The target was a glutamine amidotransferase type-2 domain-containing protein from Bacteroidales.

Target sequence: MCCIIYKPKNVPMPSRDILGKIKRLNHNGYGFVSTNHFHKGLDYRTFLCHLSEVSDDEDCIIHFRLATHGSICRANCHPFSLDGIYFAHNGILPICPVGDMTDSETAFRAKIYPTILKYRYGSSQADWAIRQICGFSRFAMMYKGEVRLYGDYRILDGIYYSNLRWL

Starting minibinder sequence: QTPVQVERDIIENIKELQRVARRLKRKIAKLAGGKLTKEQAVIMADLKEQLRNLKRMIAQHRVLLVAAKAAVAASGLSSQ

Structure prediction before any mutation:
């Protein structure tokens, strides 16, 4: 449906050929957050230009959007952010969207962010609660450079992908 | 969160999952009505997997709904 990519620090960025294959199926928005950079938008060339500034020694979460519902706009691109917490999602969540928000943004603001306020980012209690929210989905989060993944990821050449349907 | 609110949230989630499932079924049917390119076949396989996941989510929520309805009934018998 979409694709989340996690590039661990000190692992090379996926090639332009790989990114192009993912883009061919998932072309309704592009975003990333790394240790030192953040960008999202609807233009693939602009996204690639910003992504090229990420060094190999940074952790990086990347998201390619395929919109099944919700408008195609920058606001609906992942990652979503609140108070320095970044969130990317692949899948469908059992949550009724609030207002103009997607299910992803609604889950982040209404469920995940309050959980982090209550138990702190990275605690066992927060991770457990976030796994229950995640269900059959995949999440990728970053806060103060610390990356956490939820759900089942596939690994190719040291890089984590939420799916490999783009192969 | 009250038992009544828990029940209401589950009902609304089932309704939303059902709306999404209907959209996916329509997209699958549209693709099935013609010859598939290689790319369209990949998209169709993804849509079918997502529909299977949605059906499992709905089933899970229906089980939760039975328990939530029982909790509402119990709260009405033992509350004020």

All structures and binding outcomes below were predicted by computation, and none was measured.

## Design 1: H61->Q

Our calculations indicated that H61->Q, in the binder's second helix, strongly favored complex formation with the target. Histidine and glutamine both lay against target P94, and elsewhere binder E39 gained a salt bridge to target R24. A flexible, unbranched side chain may have fitted the proline better than a rigid ring, although the contacts did not fully explain so large a gain. This design became the running best.

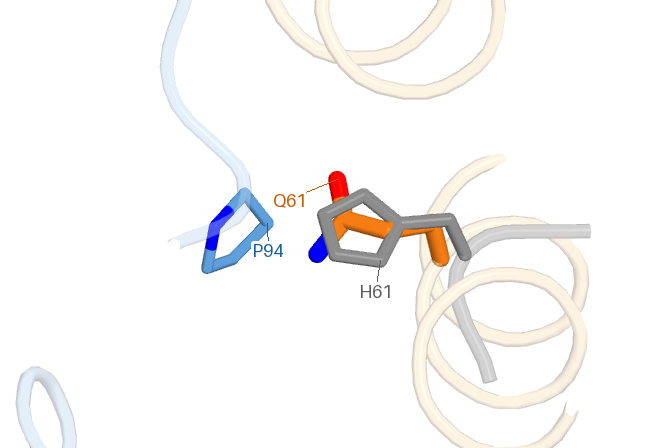
H61->Q beside target P94, with the old side chain in gray, the new one in orange and the target in blue. The close-ups each come from a single predicted structure, whose polar contacts are dashed; the description keeps to bonds found in a majority of the models.

## Design 2: L54->D

When L54->D was modeled in helix 2, the complex was greatly destabilized relative to the running best. Leucine had rested against target I92, whereas the aspartate variant could not be placed reliably on the target. Burying a carboxylate against a hydrocarbon side chain costs it its water and offers no polar partner in return, which probably accounted for the loss. L54 was kept.

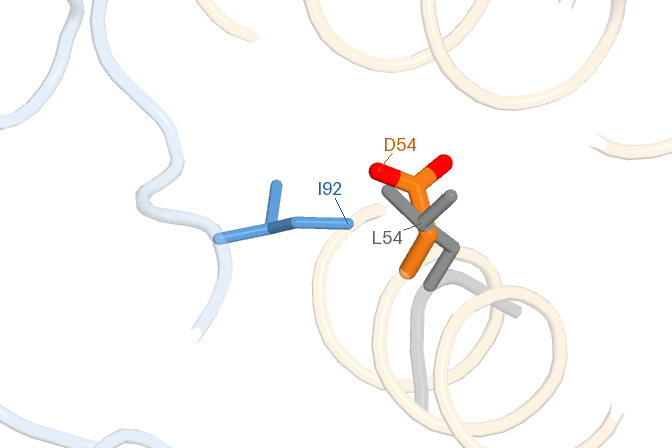
L54->D near target I92, with the variant overlaid on the earlier design's pose.

## Design 3: E12->N

Predicted affinity for E12->N, in helix 1, was improved. Both side chains only grazed target C96, so the contacts offered no clear explanation. Possibly a shorter side chain was easier to accommodate at this edge of the interface. The mutation joined Q61 in the running best.

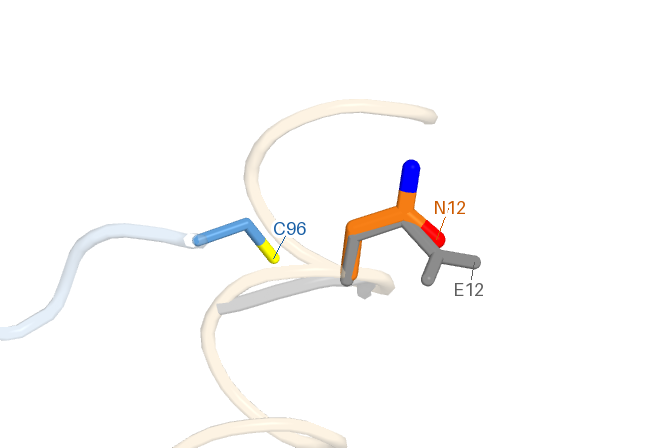
E12->N next to target C96.

## Design 4: E16->Y

With E16->Y in helix 1, predicted binding improved greatly. Glutamate had touched target C96 and P97. Tyrosine kept both contacts, reached target I95 and D103, and made a hydrogen bond to D103. Other binder residues also gained contacts: N12 with target C96, N13 with target I95, and M57 with target L93. The broad aromatic ring probably covered this target loop better than a narrow, charged side chain could. Y16 was carried forward with N12 and Q61.

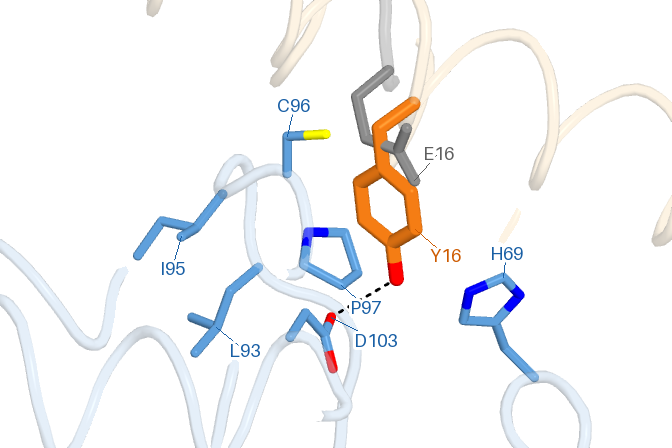
E16->Y among target residues including I95, C96, P97 and D103.

## Design 5: R56->K

The computed call for R56->K, in helix 2, was that binding stayed flat. Lysine lay against target F136 as arginine had, while binder M57 lost touch with target L93 and P94. Both side chains carry a positive charge on a long hydrocarbon stem, and either apparently served beside the phenyl ring. The running best kept R56.

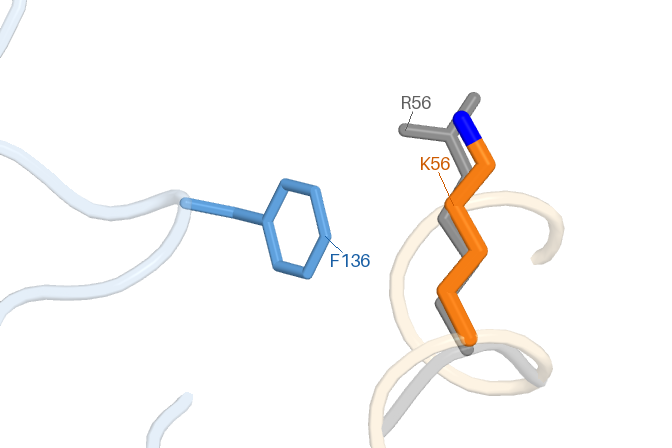
R56->K alongside target F136.

## Design 6: E49->R

Our calculations indicated that E49->R, in helix 2, was roughly neutral toward complex formation. Glutamate had formed a salt bridge with target R165. Arginine still touched that residue but brought two positive charges close together, and binder M57 lost its contacts with target L93 and P94. Tolerance of a charge reversal suggested that the salt bridge contributed little, as is common when water can screen the charges. E49 stayed.

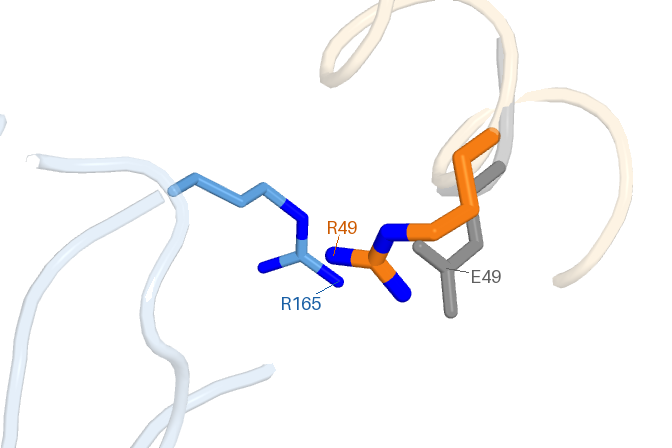
E49->R with target R165.

## Design 7: N12->D

When N12->D was modeled in helix 1, the complex was essentially unaffected. Aspartate preserved the contact with target C96, though binder M57 no longer reached target L93. Aspartate has the charge of the original glutamate but the length of asparagine, so the earlier gain here more likely came from shortening the side chain than from removing its charge. N12 was retained.

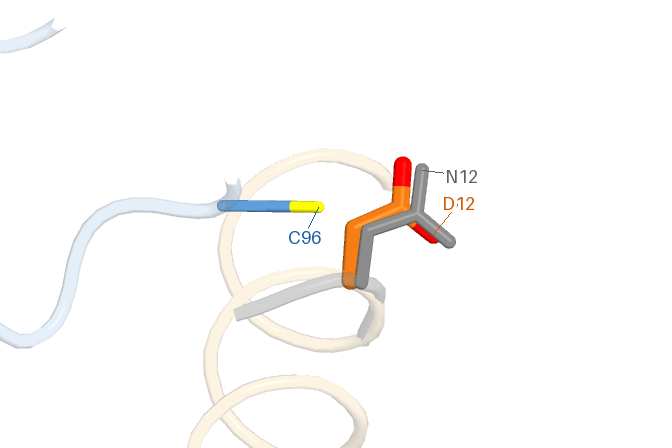
N12->D beside target C96.

## Design 8: Y16->F

Expected affinity for Y16->F was about unaltered. Phenylalanine lacked the hydrogen bond to target D103, but it still lay against target I95, C96, P97 and D103 and also touched target H69. Because this mutation removed only the hydroxyl, it pointed to the ring as the main source of tyrosine's benefit. The running best kept Y16.

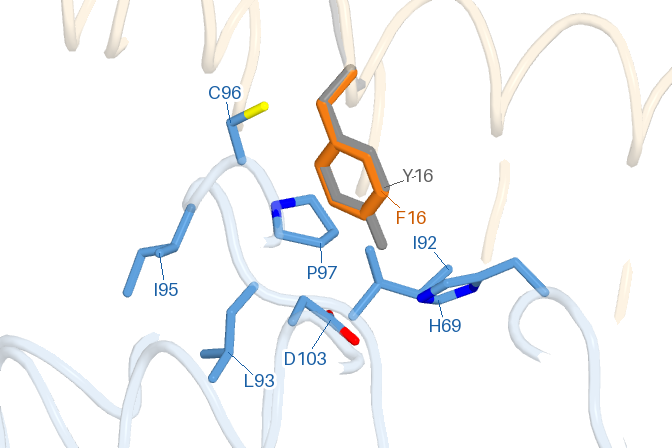
Y16->F with nearby target residues, including H69, I95, C96, P97 and D103.

## Design 9: Y16->W

As for Y16->W, predicted binding was much the same. Tryptophan kept the contacts with target C96, P97 and D103, but gave up target I95 and the hydrogen bond to D103. Binder R23 gained a hydrogen bond to the backbone of target T68, and binder M57 lost target L93. The site seemed to accept a larger aromatic side chain without rewarding the extra size, and tyrosine stayed.

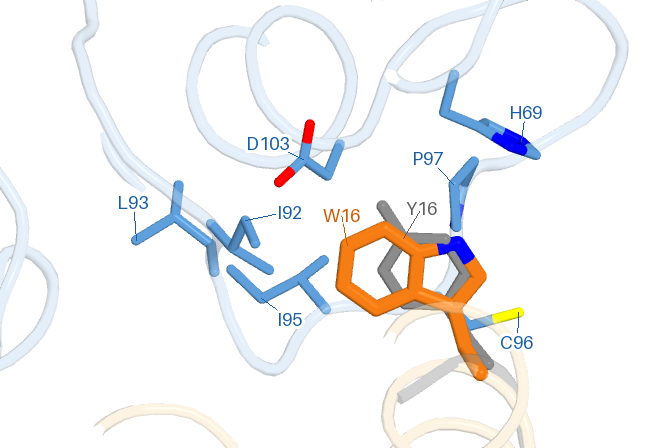
Y16->W amid target residues including I95, C96, P97 and D103.

## Design 10: L17->F

The prediction for L17->F, in helix 1, was that binding went sharply down. Leucine had sat against target P94, and phenylalanine touched target I92 and L93 as well. However, binder N12 lost target C96, while binder N13 lost both its contact with target I95 and its hydrogen bond to the C96 backbone. The bulkier ring may have wedged the neighboring turn of the helix away from the loop, gaining contacts at the expense of more useful ones. L17 was kept.

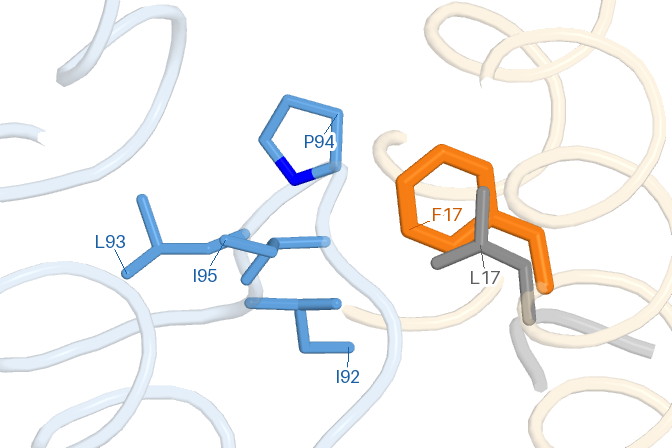
L17->F beside target I92, L93, P94 and I95.

## Design 11: N53->L

Our calculations indicated that N53->L, in helix 2, made little difference to complex formation. Both residues leaned on target F136. Elsewhere, binder E49 lost its salt bridge to target R165, and binder M57 lost target L93 and P94. Leucine would seem a natural partner for a phenyl ring, but any benefit was apparently small or offset by these losses. N53 remained.

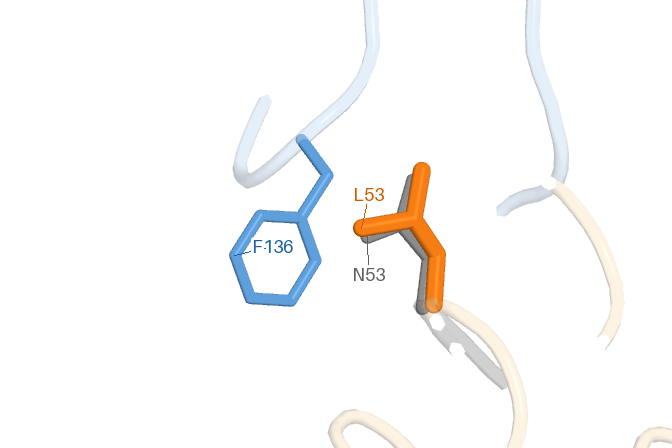
N53->L next to target F136.

## Design 12: E39->F

When E39->F was modeled in helix 2, the stability of the complex hardly changed. Phenylalanine met the same helical target residues as glutamate, R24 and L25. Binder R23 also picked up a contact with target H69 and a hydrogen bond to the target T68 backbone. An acid thus seemed unnecessary at position 39, which argued against crediting its salt bridge for the gain in design 1. The mutation was not carried forward.

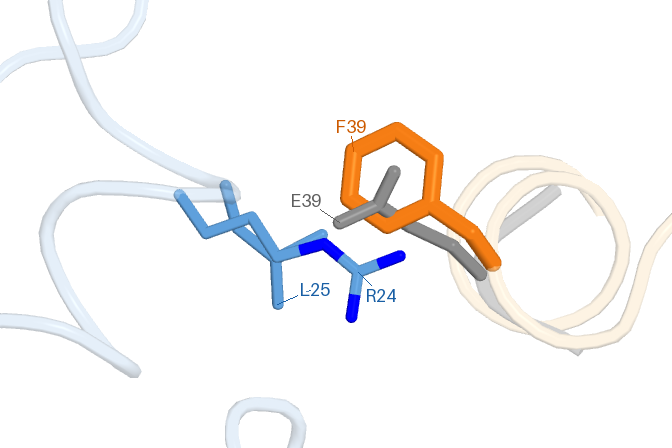
E39->F with target R24 and L25.

## Design 13: Q61->M

Computed affinity for Q61->M was essentially unaltered. Methionine took over the contact with target P94, while binder N12 lost target C96 and binder M57 lost target L93. Glutamine and methionine differ in polarity but have similar reach and flexibility, which supported the idea that shape mattered more here than hydrogen bonding. The running best kept Q61.

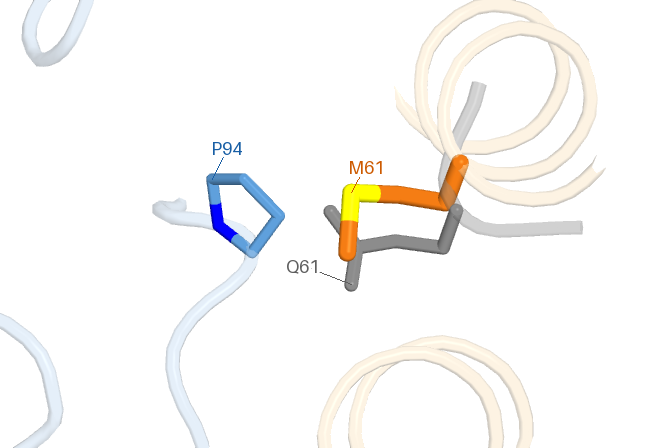
Q61->M alongside target P94.

## Design 14: L17->K

With L17->K, predicted binding suffered badly. Leucine had covered target P94, but the lysine variant gave no dependable arrangement of the complex, so its contacts could not be read. A charged amine was probably costly to bury against this nonpolar stretch of the loop. L17 stayed in place.

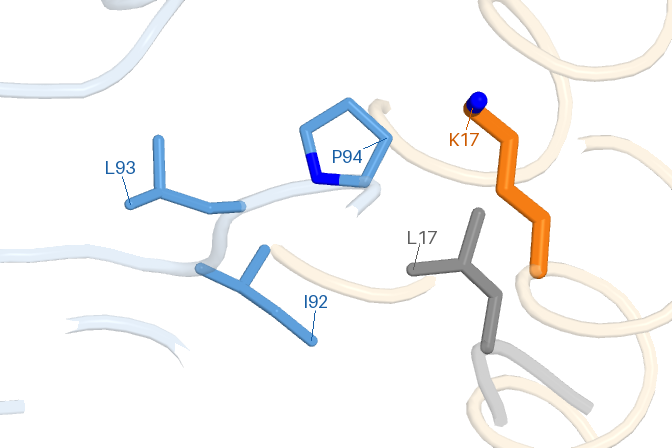
L17->K near target I92, L93 and P94.

## Design 15: I43->W

For I43->W, in helix 2, predicted binding came out level with the running best. Isoleucine had only brushed target M1. Tryptophan settled against target M1 and L25 and made a hydrogen bond to the L25 backbone. Binder V42 also reached target L25 and binder R23 bonded to the target T68 backbone, while binder M57 lost target L93. The contacts did not reveal why these additions brought no net benefit. I43 was retained.

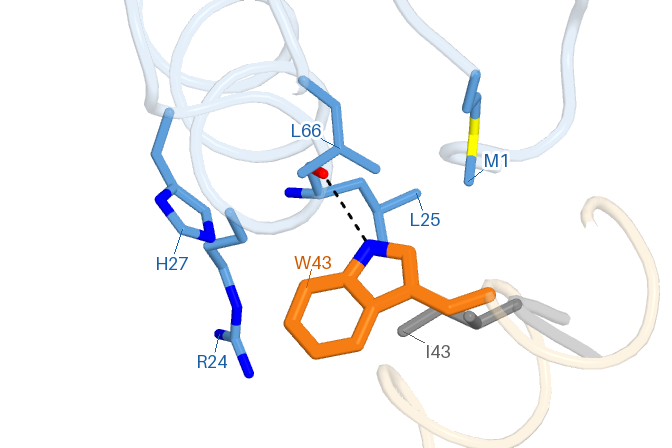
I43->W among target M1, R24, L25, H27 and L66.

## Design 16: Y16->L

Our calculations indicated that Y16->L strongly disfavored complex formation. Leucine touched target P94, I95 and C96 but no longer reached target P97 or D103. Binder N12 lost target C96, and binder N13 lost its packing against target P94 and I95. Since all three aromatic residues had performed alike, hydrophobicity alone seemed insufficient, and the reach and flat face of a ring were probably needed. Y16 was kept.

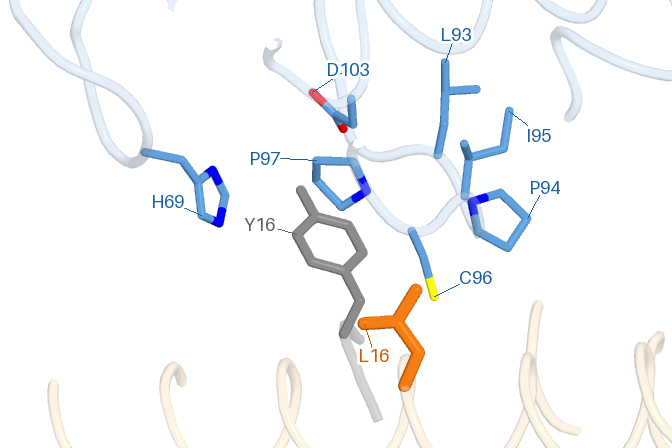
Y16->L with target residues including P94, I95, C96, P97 and D103.

## Design 17: L17->I

When L17->I was modeled, the complex was about as stable as before. Isoleucine preserved the contact with target P94. Binder V20 gained target I92 and binder R23 bonded to the target T68 backbone, while binder M57 lost target L93 and P94. Set beside phenylalanine and lysine, this suggested that position 17 needed a nonpolar side chain of about leucine's size. The running best did not change.

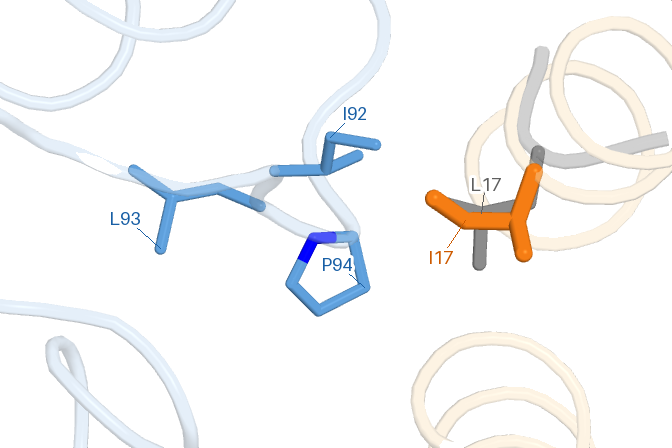
L17->I beside target I92, L93 and P94.

## The overall best and what the predictions favored

Design 4, carrying E12->N, E16->Y and H61->Q, was the overall best. It was predicted to bind far better than the starting design, and its interface was modeled with confidence.

Final sequence: QTPVQVERDIINNIKYLQRVARRLKRKIAKLAGGKLTKEQAVIMADLKEQLRNLKRMIAQQRVLLVAAKAAVAASGLSSQ

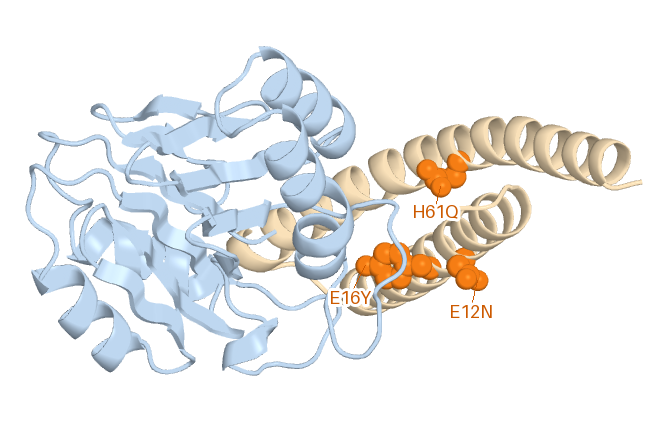
The whole final complex, with the target in pale blue, the binder in pale orange and the side chains changed from the start as orange spheres.

The predictions favored a binder that held the target loop from I92 to P97 with two helices. On binder helix 1, this meant an aromatic ring at 16, leucine or isoleucine at 17, and a short side chain such as asparagine or aspartate at 12. On helix 2, it meant a flexible glutamine or methionine at 61 against target P94, and keeping the nonpolar leucine at 54 against target I92.

Other binder residues lined the modeled interface but were never varied, so their importance remained untested. Among them, N13 hydrogen-bonded to the backbone of target P94 and C96, D46 engaged target M1 and R165, and M57 spanned the loop and target F136. Binder positions 39, 43, 49, 53 and 56 each tolerated the one alternative tried, with no clear gain from added bulk or contacts.

The predictions argued against aspartate at binder position 54, lysine or phenylalanine at 17, leucine or glutamate at 16, histidine at 61 and, less strongly, glutamate at 12. Overall, they favored matching the shape of the loop and keeping charge off its nonpolar residues over simply adding contacts.